Client: My target is the toxin HicA from Bacillales: MAGVEKIVEKMQNRPNGIRFSELVKTLEHYGYILDRVRGSHHNFRNEQGDIITIPKHNPVKAVYIKEVLKRIGED

My starting antibody Fv is: VH: EVKLVESEGGLVQPGSSMKFSCTASGFSFSEEEMAWVRQVPGKGLEWVANIGKDGKYIDYLDSLKSRFIISRDNAKNILYLQMSSLKSEDTATYYCARVDLLEGFEYWGQGTTLTVSS VL: DIVMTQSQKFMSTSVGDRVSVTCKASQNVFSSLAWYQQKPGQSPKALIYSISSRLSGVPDRFTGSGSGTDFTLTINNVQSEDLAYFCQQEKNLRYTFGGGTKLEIK

Co-folded model of the target and the binder:
Amino acid sequence: MAGVEKIVEKMQNRPNGIRFSELVKTLEHYGYILDRVRGSHHNFRNEQGDIITIPKHNPVKAVYIKEVLKRIGED
Amino acid sequence: EVKLVESEGGLVQPGSSMKFSCTASGFSFSEEEMAWVRQVPGKGLEWVANIGKDGKYIDYLDSLKSRFIISRDNAKNILYLQMSSLKSEDTATYYCARVDLLEGFEYWGQGTTLTVSS
Amino acid sequence: DIVMTQSQKFMSTSVGDRVSVTCKASQNVFSSLAWYQQKPGQSPKALIYSISSRLSGVPDRFTGSGSGTDFTLTINNVQSEDLAYFCQQEKNLRYTFGGGTKLEIK
């Protein structure tokens, strides 16, 4: 299984091909803990109170990948 | 072309009920989250409710949840808003909108006006 | 609920000007801040999400900035149909809007 650093590189270079599980692994590495699930809506919260809600879908829409990169400082 | 068309509005008395429909075309309706947003004279824009693509996620503005019901018919590509126990503060233009969880209210209908007045 | 305040309800300007519309949140909204435009007789139109990201088809004369509780929409080259702008926050898929800022074009 690829480490988070490799997943982030993939997100930067091929944002259209990221699976939901890869995104979750990345979010958790950067301190976003799954807080709530309602339907497909996965709500992740960090210790600062920032909340990101991602719909479960494979692959994840690139717009969410780009936003996660922004919030973790890897854009 | 994405198109959202709300049903005709009206003038009703306080305590009445009303149901708006919104007919969607130009996109795969069953794959998209939908919302109602209203524009209240003097108060501006106010989110009313969201509904997920399969109807399993539903949420409302707290003050409206006891009186308003959002629903959808994916076979007919129609979004609904059932409103009951209407009050004068419900007077607004109601917009049907397509929602992206990140990009927000991407597409809006033309709006339909409800007036609640005695 | 998070209150979004646009302290200037009206702003006078002219075609071609650069205008800054401000928005304050009652608490930290992180990057969950959006801007909408409404022209006369039209529905609102989304312009900016996540503070500074333009939606597809939105010209680069619209730029968003800010952080935390203080946000700005900068409009370069104001056009005669640029009328009203609303900020909006999202938290837990719940939304509140600012009261709006209307440009009075002279």
């Amino acid at each position: 299984m690829a480490g988070v650093e490799k997943i982030v590189e993939k997100m930067q270079n091929r944002p259209n091909g990221i699976r939901f599980s890869e995104l979750v692994k990345t979010l958790e590495h950067y301190g976003y803990i799954l807080d709530r699930v309602r339907g497909s809506h996965h709500n992740f919260r960090n210790e600062q109170g920032d909340i990101i809600t991602i719909p479960k879908h494979n692959p994840v829409k690139a717009v969410y990948i780009k936003e996660v990169l922004k919030r973790i400082g890897e854009d | 072309e994405v198109k959202l068309v709300e049903s005709e509005g009206g003038l009703v008395q306080p305590g009445s009920s009303m149901k708006f429909s919104c007919t969607a075309s130009g996109f795969s309706f069953s794959e998209e989250e939908m919302a109602w947003v209203r524009q209240v004279p003097g108060k501006g824009l106010e989110w009313v409710a969201n509904i997920g693509k399969d109807g399993k996620y539903i949420d409302y503005l707290d003050s409206l949840k006891s009186r308003f019901i959002i629903s959808r018919d994916n076979a007919k590509n129609i979004l609904y808003l059932q409103m009951s126990s209407l009050k004068s503060e419900d007077t607004a233009t109601y917009y049907c909108a397509r929602v992206d969880l990140l990009e927000g209210f991407e597409y809006w209908g033309q709006g339909t006006t409800l007036t609640v007045s005695s | 609920d998070i209150v979004m305040t646009q302290s200037q309800k009206f702003m006078s300007t002219s075609v071609g000007d650069r205008v800054s519309v401000t928005c304050k949140a009652s608490q930290n909204v992180f990057s969950s801040l959006a801007w909408y435009q409404q022209k006369p007789g039209q529905s609102p139109k989304a312009l900016i999400y996540s503070i500074s990201s333009r939606l597809s088809g939105v010209p680069d004369r619209f730029t968003g900035s800010g952080s935390g509780t203080d946000f700005t929409l900068t409009i370069n080259n104001v056009q005669s149909e640029d009328l009203a702008y609303f900020c909006q926050q999202e938290k837990n898929l719940r939304y509140t809007f600012g009261g709006g800022t209307k440009l009075e074009i002279k």

Where does it sit?

Consultant: It spans the target's strands, around His41 and Thr53, and a helical patch carrying Val63, Tyr64, Glu67, Lys70 and Arg71. Every structure and outcome here comes from a prediction model, so real binding may differ. Numbering runs sequentially along each chain.

Client: What does heavy-chain D100T/L101F do? Asp100 forms a salt bridge with target Lys61. Leu101 rests against target His41, Pro55 and Tyr64, with a backbone hydrogen bond to that tyrosine.

Consultant: It underperforms badly in silico, and the antibody cannot be placed reliably. The lost charge pair or the bulkier ring could be responsible. The starting design remains the baseline.

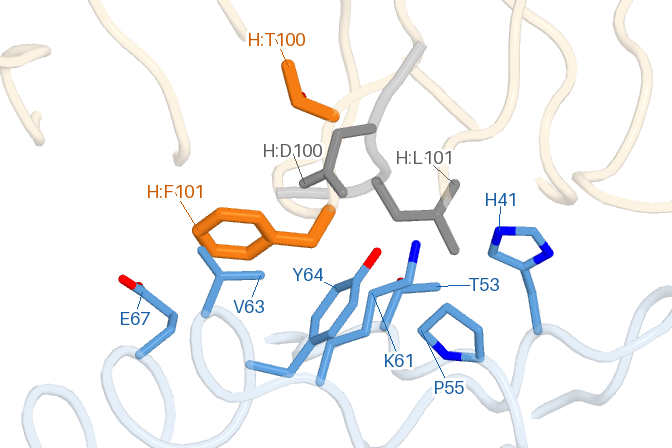
Heavy-chain D100T/L101F, with old side chains gray, new ones orange, and target residues including His41, Lys61 and Tyr64 blue. Each close-up shows one of several predicted models, with close polar atoms joined by dashes; the text goes by what most predictions agree on, which may be fewer bonds.

Client: And light-chain F30W? Phe30 lies against target Gln48, Gly49 and Asp50.

Consultant: The calculation strongly disfavors it. No dependable complex emerges, perhaps because this stretch needs a particular shape that aromatic character alone cannot supply.

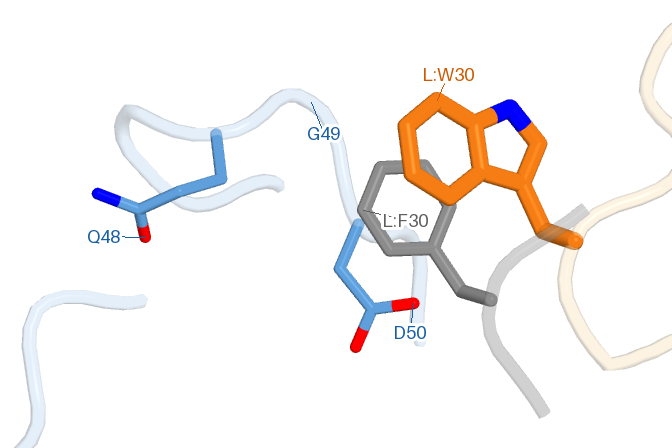
Light-chain F30W beside target Gln48, Gly49 and Asp50.

Client: Heavy-chain Glu103 touches target Val63. How does E103I fare?

Consultant: It comes out about level in the prediction, so the baseline stays. Isoleucine makes no consistent target contact, suggesting that glutamate's contact contributes little.

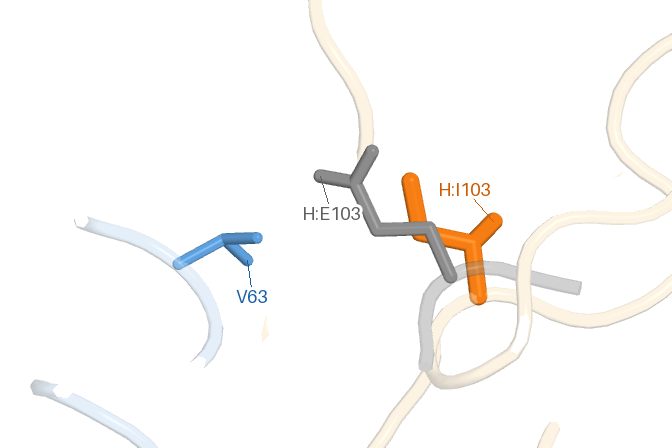
Heavy-chain E103I near target Val63.

Client: What about heavy-chain E103D/light-chain F30L? The old residues meet target Val63 and the Gln48 to Asp50 stretch, respectively.

Consultant: That pair is far inferior by the score, with no trustworthy arrangement to inspect. Leucine may be a poor substitute for a flat ring, though the aspartate could also contribute.

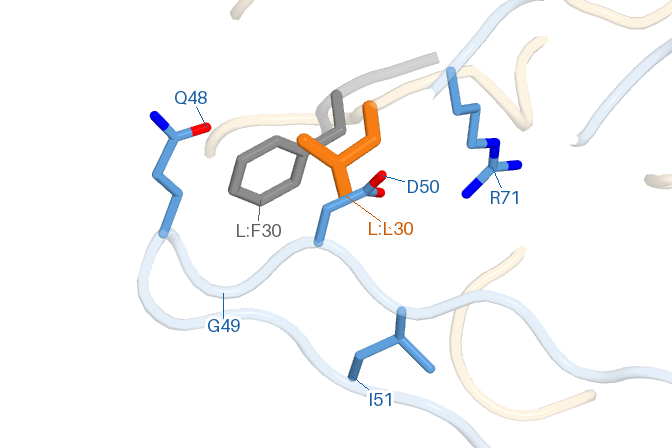
Light-chain F30L overlaid on the baseline complex, near target Gln48, Gly49 and Asp50.

Client: How does heavy-chain L101M/L102V do? Leu101 contacts target His41, Pro55 and Tyr64, while Leu102 meets target Val63, Tyr64 and Glu67.

Consultant: It comes out ahead in the prediction and becomes the baseline. Met101 keeps target His41 and Pro55, trading Tyr64 for Thr53 and Ile54. Val102 retains leucine's partners. Heavy-chain Asp100 now leans on target Tyr64, and light-chain Asn92 on target Ile51. The smaller valine or flexible methionine may help the loop settle, but this trial cannot separate them.

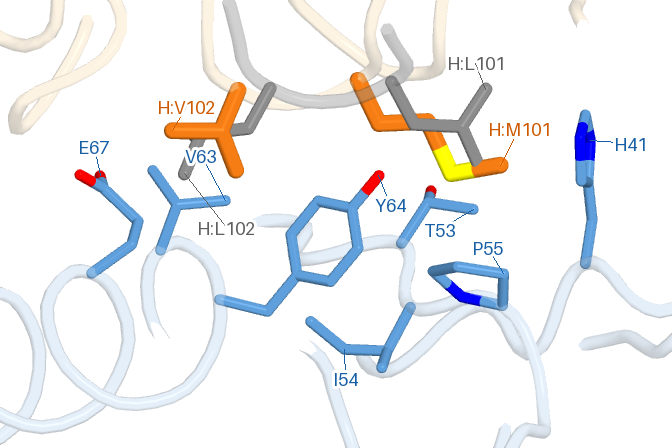
Heavy-chain L101M/L102V among target His41, Thr53, Pro55, Val63 and Tyr64.

Client: From there, what does heavy-chain M101L/E103R do? Met101 covers target His41, Thr53, Ile54 and Pro55, and Glu103 touches target Val63.

Consultant: It outperforms the baseline in silico, and both mutations carry forward. Leu101 meets target His41, Thr53, Pro55 and Tyr64, and Arg103 touches target Val63. Meanwhile, heavy-chain Asp100 loses target Tyr64, and light-chain Tyr49 slips from target Val63. These contacts do not explain the gain. The charge reversal might matter, although Arg103 shows no salt bridge to the target.

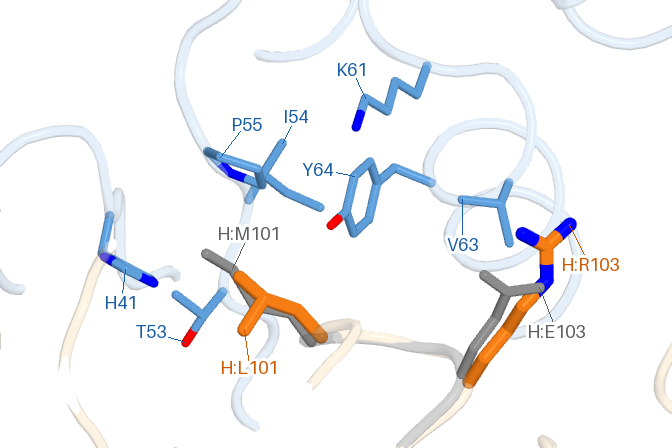
Heavy-chain M101L/E103R with target His41, Pro55, Lys61, Val63 and Tyr64.

Client: What happens with heavy-chain K56Y/light-chain F30G? Lys56 sits against target Gly39, and Phe30 against target Gln48 through Asp50.

Consultant: The variant comes out far behind in the prediction, its placement uncertain. Glycine removes the whole contacting side chain, a plausible cost, but tyrosine might also crowd the target's loop.

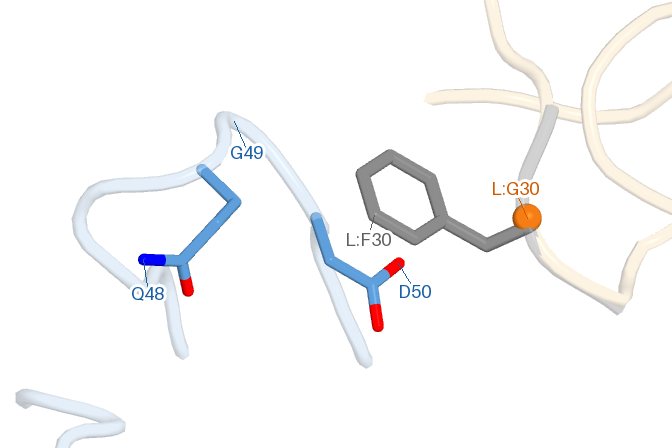
Light-chain F30G overlaid on the baseline complex, beside target Gln48, Gly49 and Asp50.

Client: And heavy-chain V102L alone? Val102 nestles against target Val63, Tyr64 and Glu67.

Consultant: It is heavily disfavored by the calculation, so valine stays. Leu102 keeps target Val63 and Glu67 but loses Tyr64. Heavy-chain Lys56, Tyr57 and Arg103 also lose target Gly39, His41 and Val63, respectively. This isolates valine's advantage, and suggests that the longer leucine disturbs how neighboring loops sit.

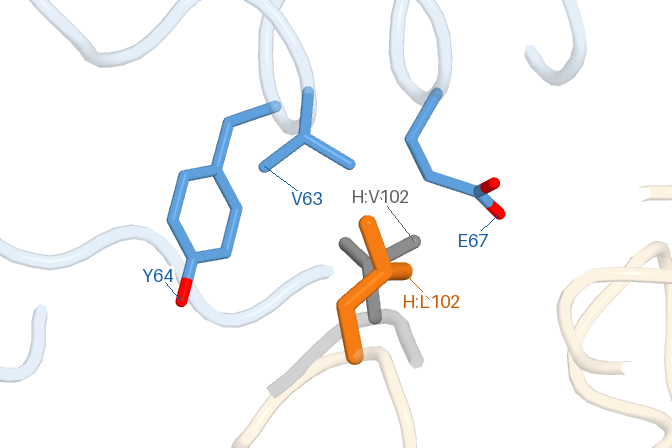
Heavy-chain V102L against target Val63, Tyr64 and Glu67.

Client: What about light-chain Y49L/K91H? Framework Tyr49 only grazes target Val63. Lys91 touches target Ile51 and hydrogen-bonds to the backbone of target Gly49.

Consultant: It underperforms in silico by a wide margin. Leu49 has no lasting target contact, and His91 keeps target Ile51 without the hydrogen bond, possibly lacking lysine's reach. Heavy-chain contacts with target Gly39, His41 and Val63 are also lost. Either mutation could be responsible.

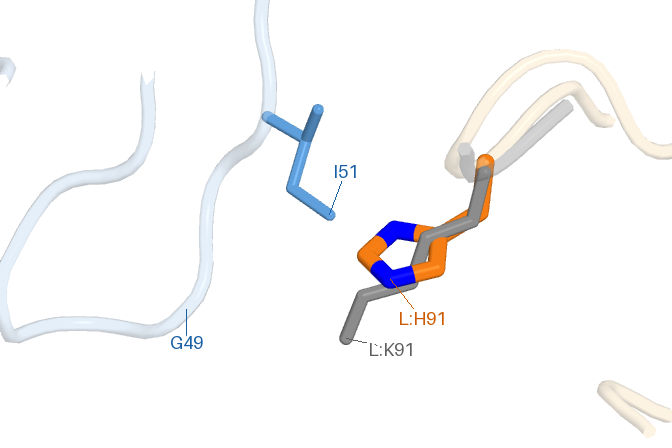
Light-chain K91H beside target Gly49 and Ile51.

Client: How does heavy-chain E33A/E106D compare? Glu33 hydrogen-bonds to target His41, while Glu106 has no regular partner on the target.

Consultant: It is inferior by the score and is not kept. Neither new residue engages the target consistently, though light-chain Tyr49 regains target Val63. Alanine's side chain cannot hydrogen-bond, which is the likelier cause, but an indirect effect of Asp106 remains possible.

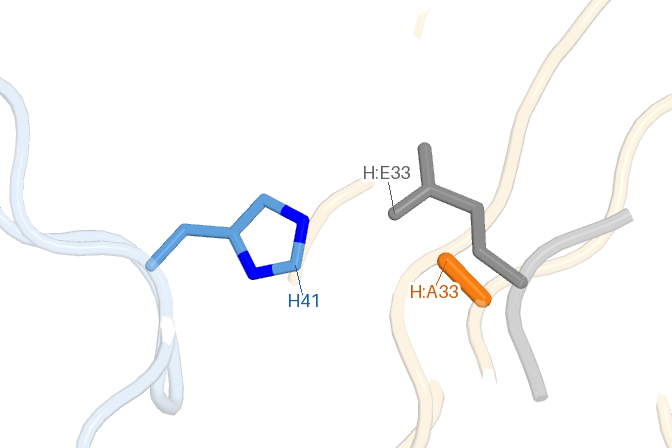
Heavy-chain E33A near target His41.

Client: And heavy-chain Y57S/light-chain S31D? Tyr57 lies against target Arg38 and His41. Ser31 hydrogen-bonds to target Glu67 and Arg71 and touches Lys70.

Consultant: The calculation disfavors this sharply and finds no convincing complex. Serine gives up tyrosine's broad surface, while aspartate may be repelled by target Glu67 despite the positive residues nearby. Their effects cannot be separated here.

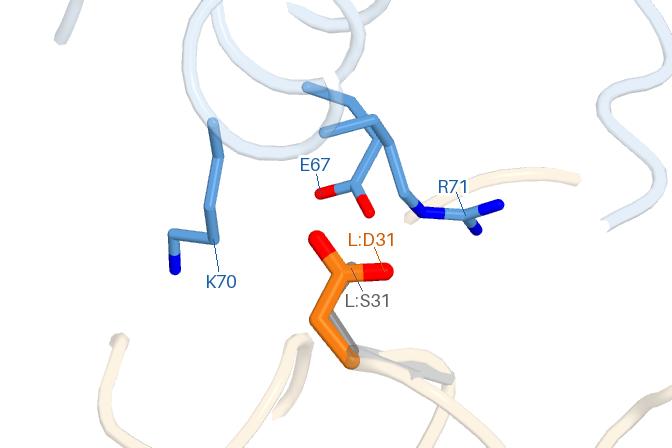
Light-chain S31D overlaid on the baseline complex, near target Glu67, Lys70 and Arg71.

Client: What does heavy-chain L101Y/light-chain F30M give? Leu101 meets target His41, Thr53, Pro55 and Tyr64, and Phe30 covers target Gln48 through Asp50.

Consultant: It falls far behind in the prediction, leaving the contacts unresolved. Tyrosine may be too bulky at heavy-chain position 101, as phenylalanine may be, but each comes with another mutation. Here methionine also sacrifices the light-chain ring.

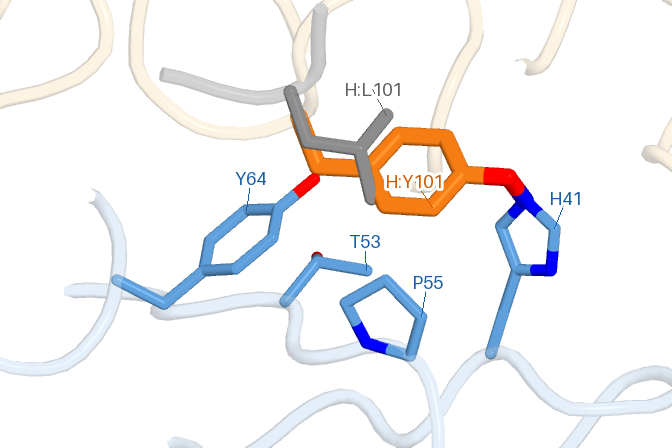
Heavy-chain L101Y among target His41, Thr53, Pro55 and Tyr64.

Client: How about heavy-chain V102T/light-chain F30Y? Val102 contacts target Val63, Tyr64 and Glu67, and Phe30 that same Gln48 to Asp50 stretch.

Consultant: By the score it is much inferior, and no reliable placement appears. Both mutations introduce a hydroxyl with little change in shape. Burying either without a hydrogen-bond partner could be costly.

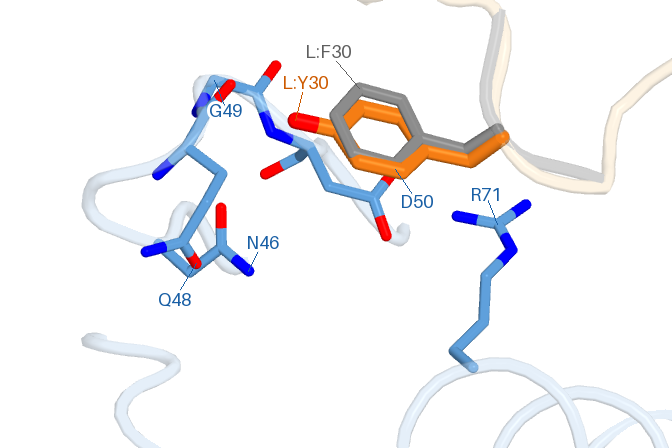
Light-chain F30Y overlaid on the baseline complex, near target Asn46, Gln48, Asp50 and Arg71.

Client: Heavy-chain Glu33 hydrogen-bonds to target His41. What does E33D do?

Consultant: The calculation favors it, making it the new baseline. Asp33 keeps that bond. Heavy-chain Asp100 regains its contact and hydrogen bond with target Tyr64, heavy-chain Leu101 trades target Tyr64 for Ile54, and light-chain Leu93 leaves target His41. The shorter acid may let the nearby loops seat more comfortably.

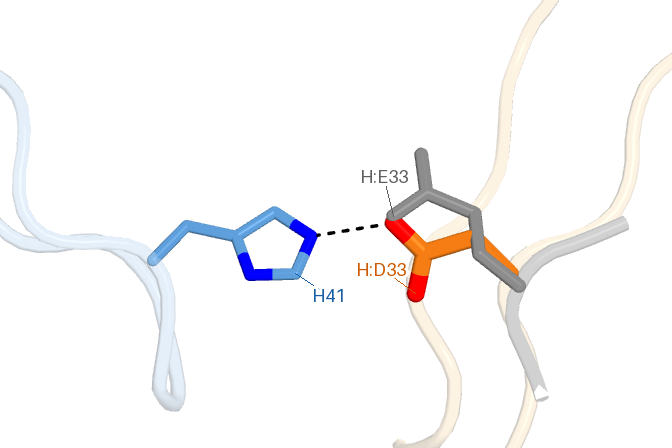
Heavy-chain E33D beside target His41.

Client: With Asp33 in place, how does heavy-chain V102L fare? Val102 still meets target Val63, Tyr64 and Glu67.

Consultant: It greatly underperforms in silico. Leu102 keeps those partners, but heavy-chain Asp100 loses its hold on target Tyr64, and heavy-chain Leu101 shifts from target Ile54 back to Tyr64. Again, the extra length seems to cost neighboring contacts.

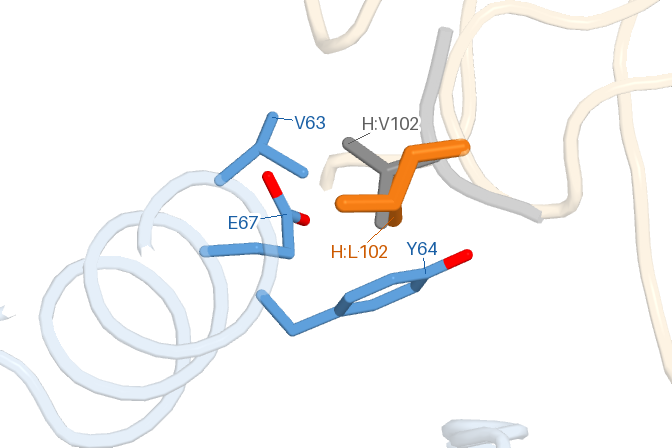
Heavy-chain V102L with target Val63, Tyr64 and Glu67.

Client: And heavy-chain D100P/light-chain S53N? Asp100 rests on and hydrogen-bonds to target Tyr64, while Ser53 just brushes target Lys70.

Consultant: That comes out a long way behind in the prediction, without a credible complex. Proline removes the hydrogen-bonding side chain and may distort the loop, though asparagine's share is unknown.

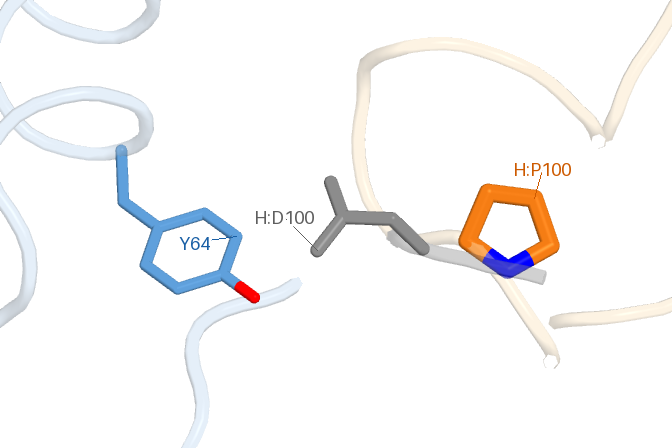
Heavy-chain D100P near target Tyr64.

Client: Which design is best overall?

Consultant: The one with heavy-chain E33D/L102V/E103R and an unchanged light chain. It far outperforms the start in silico, and its interface is predicted with confidence.

Its sequence is: VH: EVKLVESEGGLVQPGSSMKFSCTASGFSFSEEDMAWVRQVPGKGLEWVANIGKDGKYIDYLDSLKSRFIISRDNAKNILYLQMSSLKSEDTATYYCARVDLVRGFEYWGQGTTLTVSS VL: DIVMTQSQKFMSTSVGDRVSVTCKASQNVFSSLAWYQQKPGQSPKALIYSISSRLSGVPDRFTGSGSGTDFTLTINNVQSEDLAYFCQQEKNLRYTFGGGTKLEIK

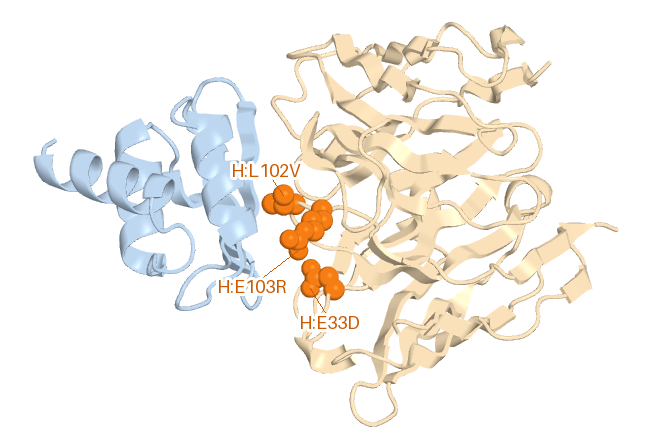
The final complex, with the target pale blue, the antibody pale orange, and the side chains of heavy-chain E33D/L102V/E103R as orange spheres.

Client: So what does this target want from a binder?

Consultant: In the heavy chain, the predictions favor compact Val102 against target Val63, Tyr64 and Glu67, and short, acidic Asp33 at target His41. Single mutations support both. With less direct evidence, they favor Asp100 hydrogen-bonding to target Tyr64, leucine or methionine at 101 over target His41 and Pro55, and Tyr57 against target Arg38. Position 103 appears more tolerant, with arginine in the best design.

In the light chain, they favor keeping Phe30 over target Gln48 through Asp50, small, neutral Ser31 between target Glu67 and Arg71, and Lys91 at target Ile51. Ser32, Ser50 and Asn92 add modelled hydrogen bonds but are untested.

The predictions argue most clearly against leucine at heavy-chain 102 and tryptophan at light-chain 30. Paired mutations also caution against other replacements of light-chain Phe30, an acid at light-chain 31, aromatics at heavy-chain 101, and removing the acids at heavy-chain 33 and 100.